# Substitutions in a nanobody designed against Autophagy-related protein 8

The target was Autophagy-related protein 8 from Dictyostelium discoideum, a ubiquitin-like protein involved in autophagosome formation. The site combined a largely hydrophobic stretch of β-sheet with neighboring helices and loops bearing charged and aromatic side chains.

Target sequence: MVHVSSFKNDHPLDKRREVAERIRSKYLDRIPVIVEKAPRSDAPDIDKKKYLVPADITVGKFVYEIRKHMTKVSAEKAIYLFVNNTIPPTAALISQIYERYKDEDGFLYITYSGENTFG

Starting nanobody sequence: EVQLVESGGGLVQPGGSLRLSCAASGRSISTYILAWYRQAPGKGRELVAGITRSGGTRYADSVKGRFTISRDNAKNTLYLQMNSLRPEDTAVYYCAARPSVGGIIAEWEVPVPVYWGQGTLVTVSS

Both chains were numbered sequentially, without an antibody numbering scheme. Each trial altered the template, the best nanobody so far, and was compared with it. All structures and binding effects were computed and would have to be confirmed by experiment. The starting nanobody could not be placed confidently on the target.

## Trial 1: G103L

G103L, in CDR3, was inferior by the score and was dropped. Leucine added bulk and restricted the backbone, but neither design had a reliable pose, so no contact explained the result.

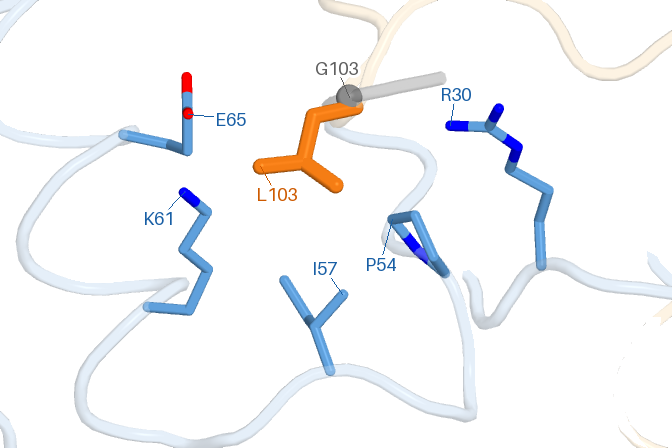
G103L is shown with the old residue in gray, the new side chain in orange, and target R30, P54, I57, K61 and E65 in blue. Only one of the repeated predictions is pictured each time, with dashes for its possible hydrogen bonds; some don't hold up in repeat predictions, and the text doesn't count them.

## Trial 2: I104Y/E107V

The CDR3 pair I104Y/E107V gave a predicted loss, leaving the template unchanged. It introduced an aromatic ring and removed a negative charge. Placement remained uncertain, and the two effects could not be separated.

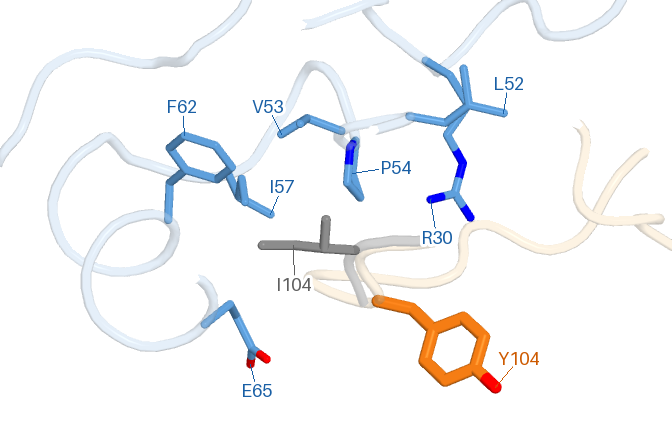
I104Y is shown with target R30, L52, V53, I57, F62 and E65.

## Trial 3: W108F

W108F, in CDR3, was superior by the score and became the template. A confident pose emerged, with F108 nestled among target I23, P32, I34, K50, Y51, L52 and F107. The smaller, wholly nonpolar ring probably suited this largely hydrophobic pocket better than tryptophan's indole.

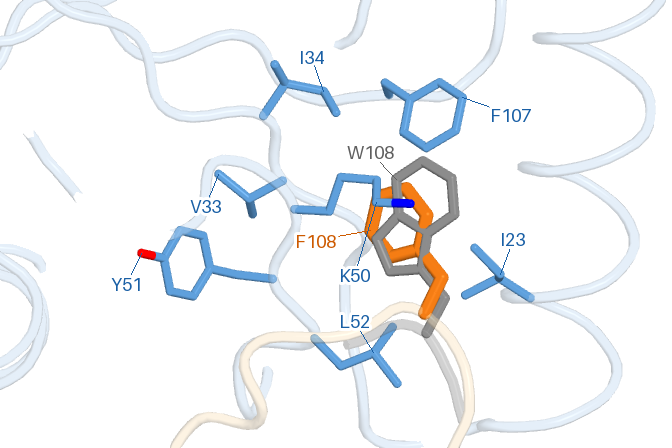
W108F is shown among target I23, I34, K50, Y51, L52 and F107.

## Trial 4: V101L/V112L

Lengthening two CDR3 side chains with V101L/V112L produced a predicted loss and was not retained. V101 had made a backbone hydrogen bond to target R30, whereas V112 had lacked a stable contact. The variant could not be positioned reliably, leaving the cause unresolved.

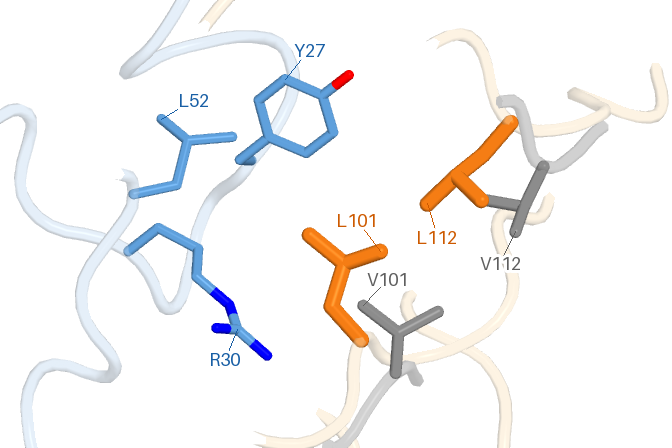
V101L/V112L is shown with target Y27, R30 and L52.

## Trial 5: S100P

S100P, in CDR3, brought a predicted gain and was carried forward. Serine had only grazed target D29, and proline made no persistent contact, but nanobody I105 gained packing against target R30. Proline may have helped indirectly by constraining the loop.

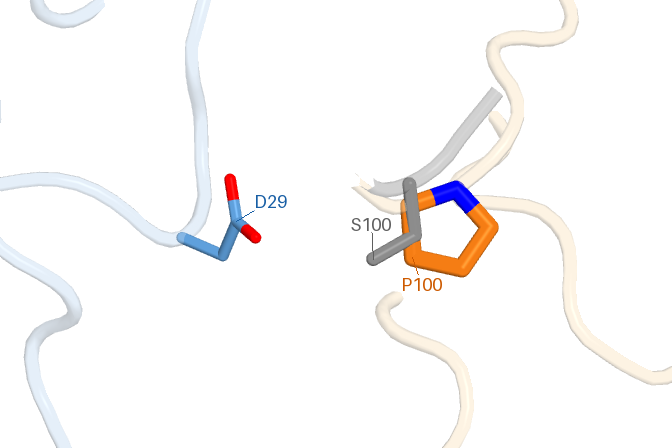
S100P is shown beside target D29.

## Trial 6: I105D/F108V

I105D/F108V was far inferior by the score and was discarded. In the template's CDR3, I105 had packed against target R30 and paired with the backbone of target L52, while F108 filled the pocket. The variant lost its reliable pose. Charge beside a hydrophobic surface, an underfilled pocket, or both could have been responsible.

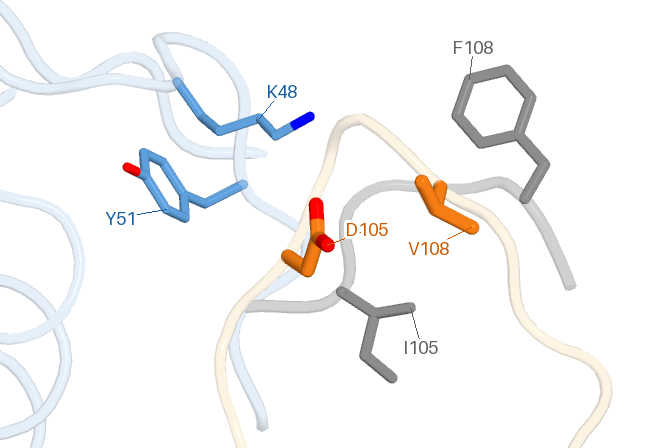
I105D/F108V is shown with target K48 and Y51, with the old binder laid onto the new pose.

## Trial 7: P100S/G103K

A predicted loss followed P100S/G103K in CDR3, and the template stood. S100 again brushed target D29, and K103 preserved glycine's backbone hydrogen bond to target R30. However, nanobody R58, I104 and I105 lost packing against target L28, V53 and R30, respectively. Undoing the favorable proline probably contributed, while lysine's own effect was not isolated.

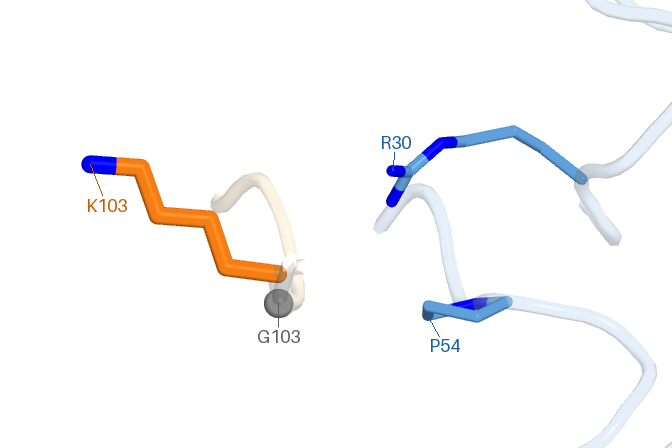
G103K is shown with target R30 and P54.

## Trial 8: A106S/F108I

A106S/F108I, in CDR3, caused a large predicted loss and was rejected. A106 had rested against target K48 and Y51, near the pocket holding F108, but the variant had no dependable placement. As in trial 6, a branched side chain may have replaced the ring poorly, although serine's polarity could also have mattered.

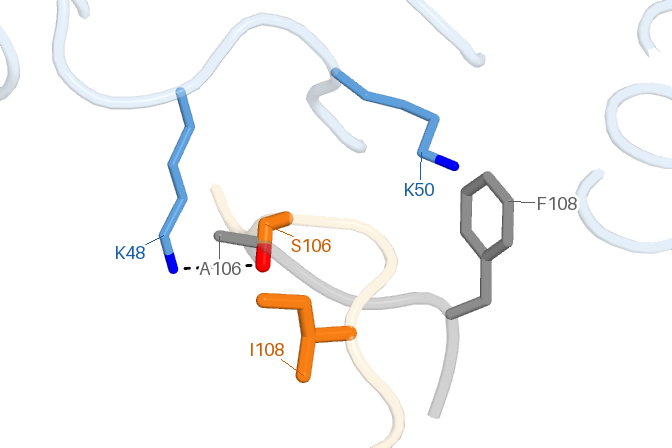
A106S/F108I is shown with target K48 and K50, with the old binder superimposed on the new pose.

## Trial 9: V101L

V101L alone was inferior by the score and was not adopted. This CDR3 position exchanged its backbone hydrogen bond to target R30 for a marginal contact. Nanobody Y37 and T52 gained packing against target L28 and D56, respectively, but nanobody I33 lost target L28, and framework residues Y37 and L47 lost their contacts with target S25. The longer side chain apparently shifted how this template sat.

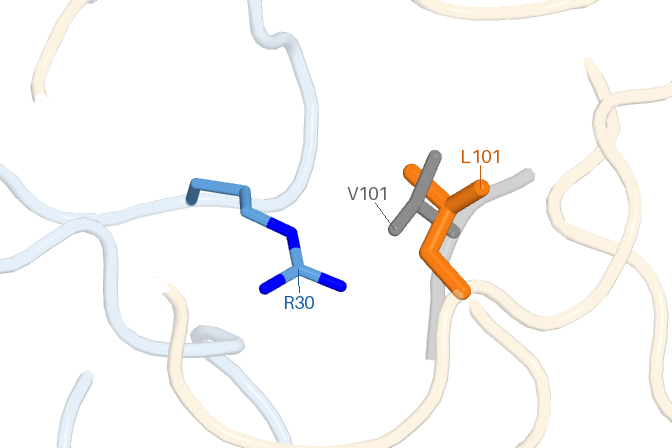
V101L is shown beside target R30.

## Trial 10: I33H

In CDR1, I33H gave a predicted loss and was dropped. Isoleucine had packed against target L28 and D29, whereas histidine engaged only D29, adding a hydrogen bond. Nanobody F108 gained target V19 but lost P32 and I34, and nanobody I105 lost target R30. The new polar bond seemingly did not offset the reduced packing.

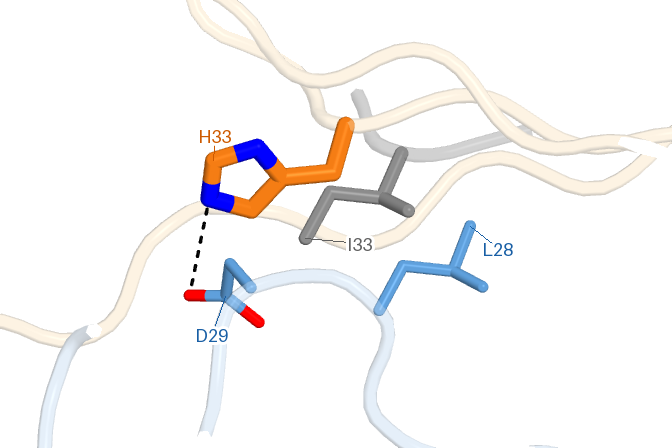
I33H is shown with target L28 and D29.

## Trial 11: R98Q/G103K/F108W/V112I

The CDR3 combination R98Q/G103K/F108W/V112I was inferior by the score, so the template was kept. Previously, R98 had skimmed target K26, Y27 and L28, G103 had bonded to target R30, F108 had occupied the pocket, and V112 had lacked a stable partner. The variant's pose was uncertain. Restoring tryptophan was a plausible cause, given trial 3, but was not isolated.

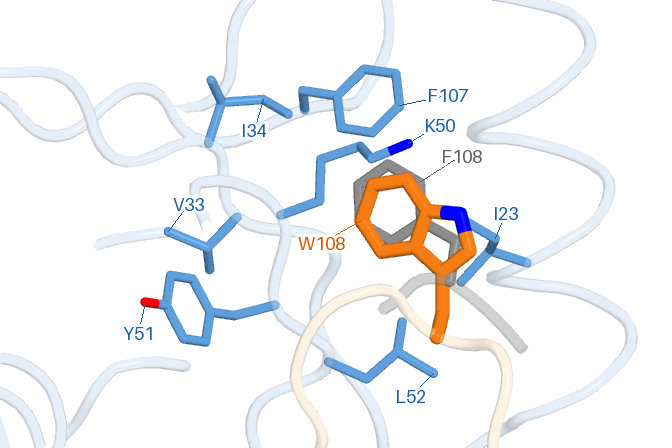
F108W is shown among target I23, I34, K50, Y51, L52 and F107.

## Trial 12: T52I/V112L

T52I/V112L yielded a predicted gain and became the template. Neither position had made a sustained contact before. Now I52 in CDR2 packed against target L28 and D29, and L112 in CDR3 lay against target Y27, which nanobody V110 no longer covered. Added nonpolar surface probably suited this target loop, though either substitution could have driven the gain.

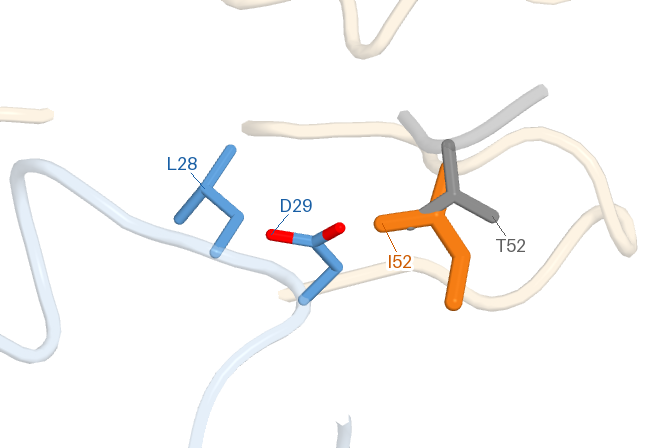
T52I is shown with target L28 and D29.

## Trial 13: R58E/I104Y

R58E/I104Y was far inferior by the score and was discarded. R58 in CDR2 had hydrogen-bonded to the backbone of target R24 and L28 and packed against L28, despite the nearby positive charge of R24. I104 in CDR3 had contacted target Y51, V53, I57, F62 and E65. No reliable pose remained. Glutamate's side chain could not donate arginine's hydrogen bonds, and tyrosine may have crowded the patch that held isoleucine.

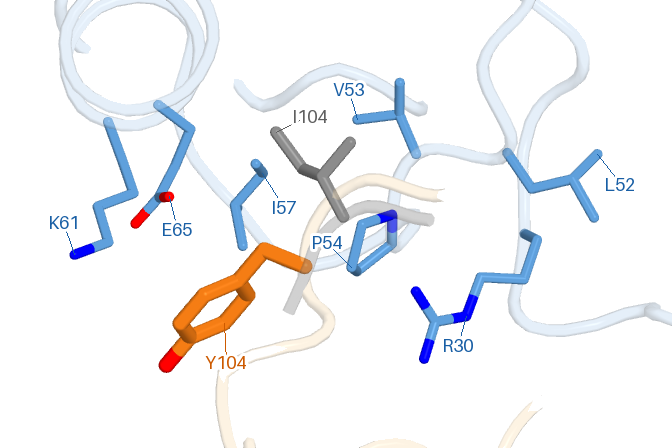
I104Y is shown with target R30, L52, V53, I57, K61 and E65.

## Trial 14: I33V/V101L/G102Y/P113R

I33V/V101L/G102Y/P113R was superior by the score, and all four substitutions were carried forward. V33 in CDR1 preserved packing against target L28 and D29. In CDR3, L101 kept the backbone hydrogen bond to target R30, added one to D29, and packed against Y27 and R30. Y102, like glycine, only grazed target R30, and position 113 still had no lasting contact.

Elsewhere, nanobody R98 gained a salt bridge to target D29, and nanobody F108 and V110 engaged target Y27. Nanobody I105 lost its packing against target R30, and E109 its salt bridge to target R22. Since V101L alone had been unfavorable, its effect may have depended on its neighbors, and no single substitution could be credited.

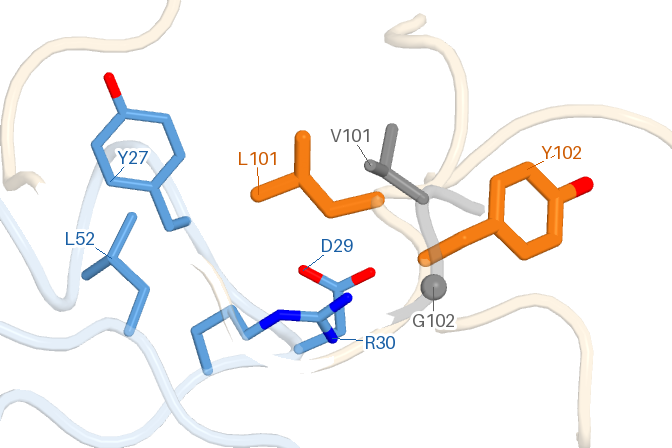
V101L/G102Y is shown with target Y27, D29, R30 and L52.

## Trial 15: R98Q/V114T

R98Q/V114T, in CDR3, produced a predicted gain and became the template. Q98 gave up the salt bridge to target D29 but kept the hydrogen bond to the backbone of target K26, adding both packing and a bond to the backbone of target L28. Position 114 remained without a stable partner. Nanobody S54 gained a hydrogen bond to target D56, while nanobody I52, L101 and F108 lost contacts with target L28, D29 and Y27, respectively. Glutamine's shorter, neutral side chain may have fitted this loop better, although V114T could have contributed indirectly.

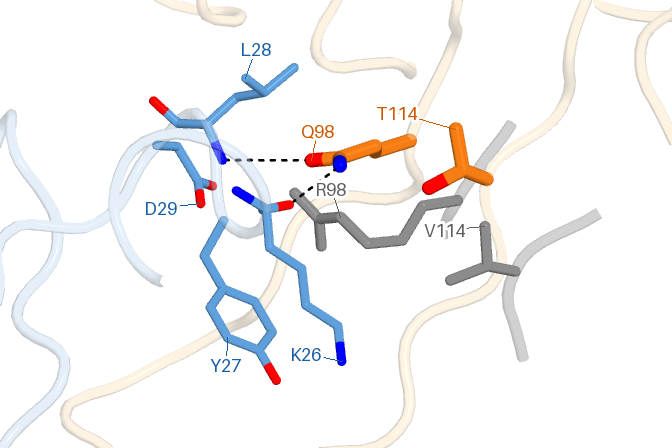
R98Q/V114T is shown with target K26, Y27, L28 and D29.

## Trial 16: I105L/F108W

The CDR3 pair I105L/F108W was inferior by the score and was not kept. L105 maintained backbone pairing with target L52 and added packing against it. W108 lost target P32 but reached F7 and V19 and hydrogen-bonded to the Y51 backbone. Nanobody Y37, R58 and I104 also gained contacts, while L101 lost packing against target R30. These mostly added contacts did not explain the outcome, which nevertheless agreed with the earlier preference for phenylalanine.

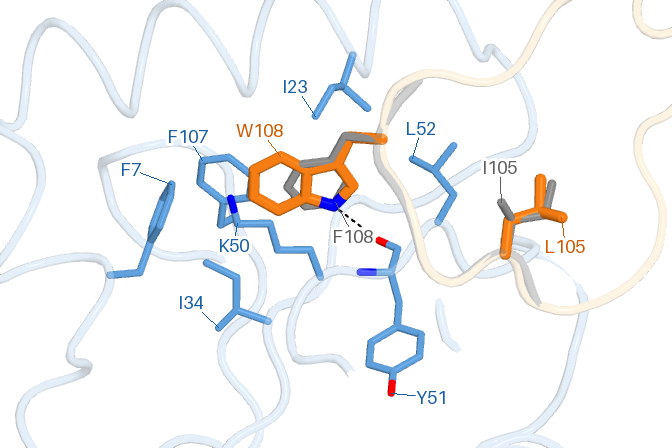
I105L/F108W is shown with target F7, I23, I34, Y51, L52 and F107.

## Trial 17: T31I

T31I, in CDR1, was essentially neutral by the score, and the template was retained. Neither side chain engaged the target consistently, which probably explained the tolerance. Nanobody L47 and I104 gained packing against target S25 and V53, respectively, while nanobody S54 lost its hydrogen bond to target D56.

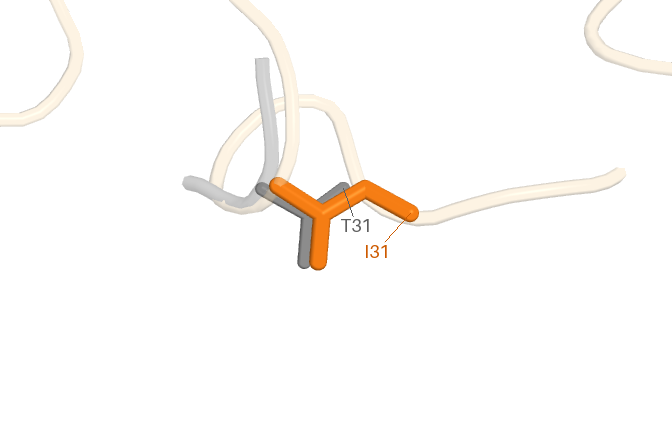
T31I is shown with no target residue close enough to be drawn.

## Trial 18: I104F/A106W

I104F/A106W, in CDR3, led to a large predicted loss and was rejected. F104 kept target I57, F62 and E65 but traded Y51 for V53 and P54. W106 retained target K48 and Y51 and added packing and a hydrogen bond with H69. Despite other new contacts, including a salt bridge from nanobody R53 to target D56, nanobody E107 lost backbone pairing with target K50, and S54 lost its bond to target D56. The larger rings may have lifted CDR3 from the target strand.

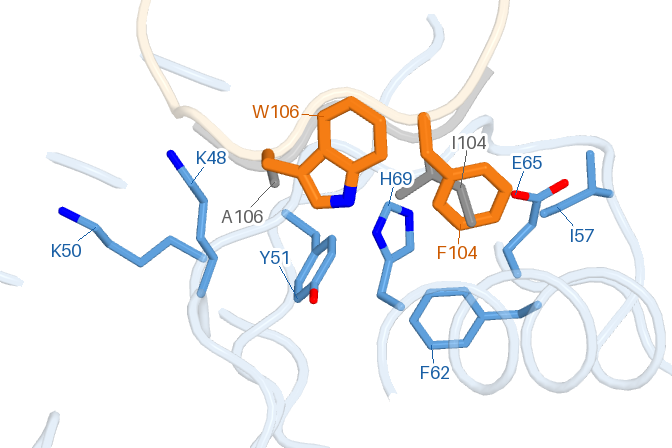
I104F/A106W is shown with target K48, K50, Y51, I57, F62, E65 and H69.

## Trial 19: L34H/I105A

L34H/I105A was inferior by the score and was dropped. H34 in CDR1, like leucine, only brushed target L28, and A105 in CDR3 preserved backbone pairing with target L52. Nanobody L101 moved its backbone hydrogen bond from target R30 to D29 and exchanged target Y27 for V53. Nanobody Y37 gained packing against target L28, while S54 lost its bond to target D56. This suggested a rearrangement that could not be assigned to either substitution.

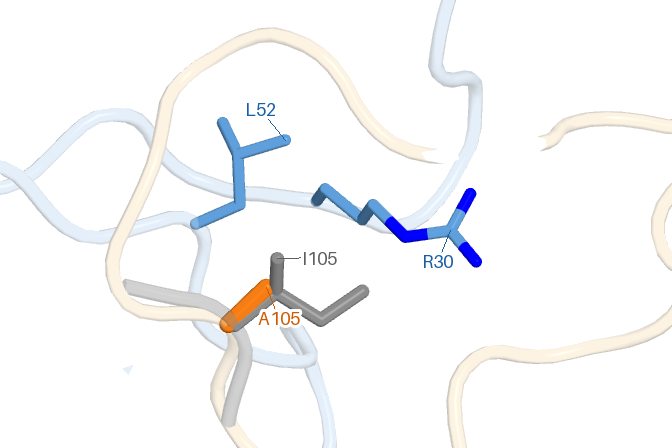
I105A is shown with target R30 and L52.

## Final design: I33V/T52I/R98Q/S100P/V101L/G102Y/W108F/V112L/P113R/V114T

The template from trial 15 was the best overall. It was far superior to the starting nanobody by the score, and its interface was predicted with moderate confidence.

Final nanobody sequence: EVQLVESGGGLVQPGGSLRLSCAASGRSISTYVLAWYRQAPGKGRELVAGIIRSGGTRYADSVKGRFTISRDNAKNTLYLQMNSLRPEDTAVYYCAAQPPLYGIIAEFEVPLRTYWGQGTLVTVSS

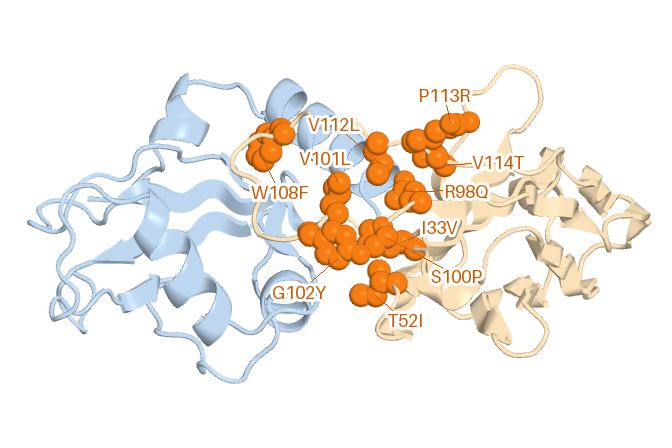
The final complex is shown with the target in pale blue, the nanobody in pale orange, and side chains that differ from the start as orange spheres.

## What the predictions favored

The predictions favored a CDR3 lying along the target strand, with the backbones of nanobody I105 and E107 paired to target L52 and K50. The clearest side-chain preference was phenylalanine at 108, in the pocket that included target I23, P32, I34 and L52. Nearby, the best design kept an aliphatic I104 against target Y51, I57 and F62, a small A106 against target K48 and Y51, and G103 bonded to target R30. Proline at 100 probably supported the loop's shape.

A second contact area centered on target R24 to D29. It accommodated aliphatic side chains at nanobody positions 33, 52, 101 and 112, with Y37, R58 and Q98 donating hydrogen bonds to the target backbone. Nanobody E109 complemented the positive charges of target R22 and K26.

The predictions disfavored tryptophan at 108 and histidine at 33. The largest predicted losses came from pairs that put valine or isoleucine at 108, or an aromatic ring at 104 together with R58E or A106W, although individual contributions were unresolved. Overall, fitting the pocket and preserving backbone pairing appeared to matter more than adding bulk or contacts.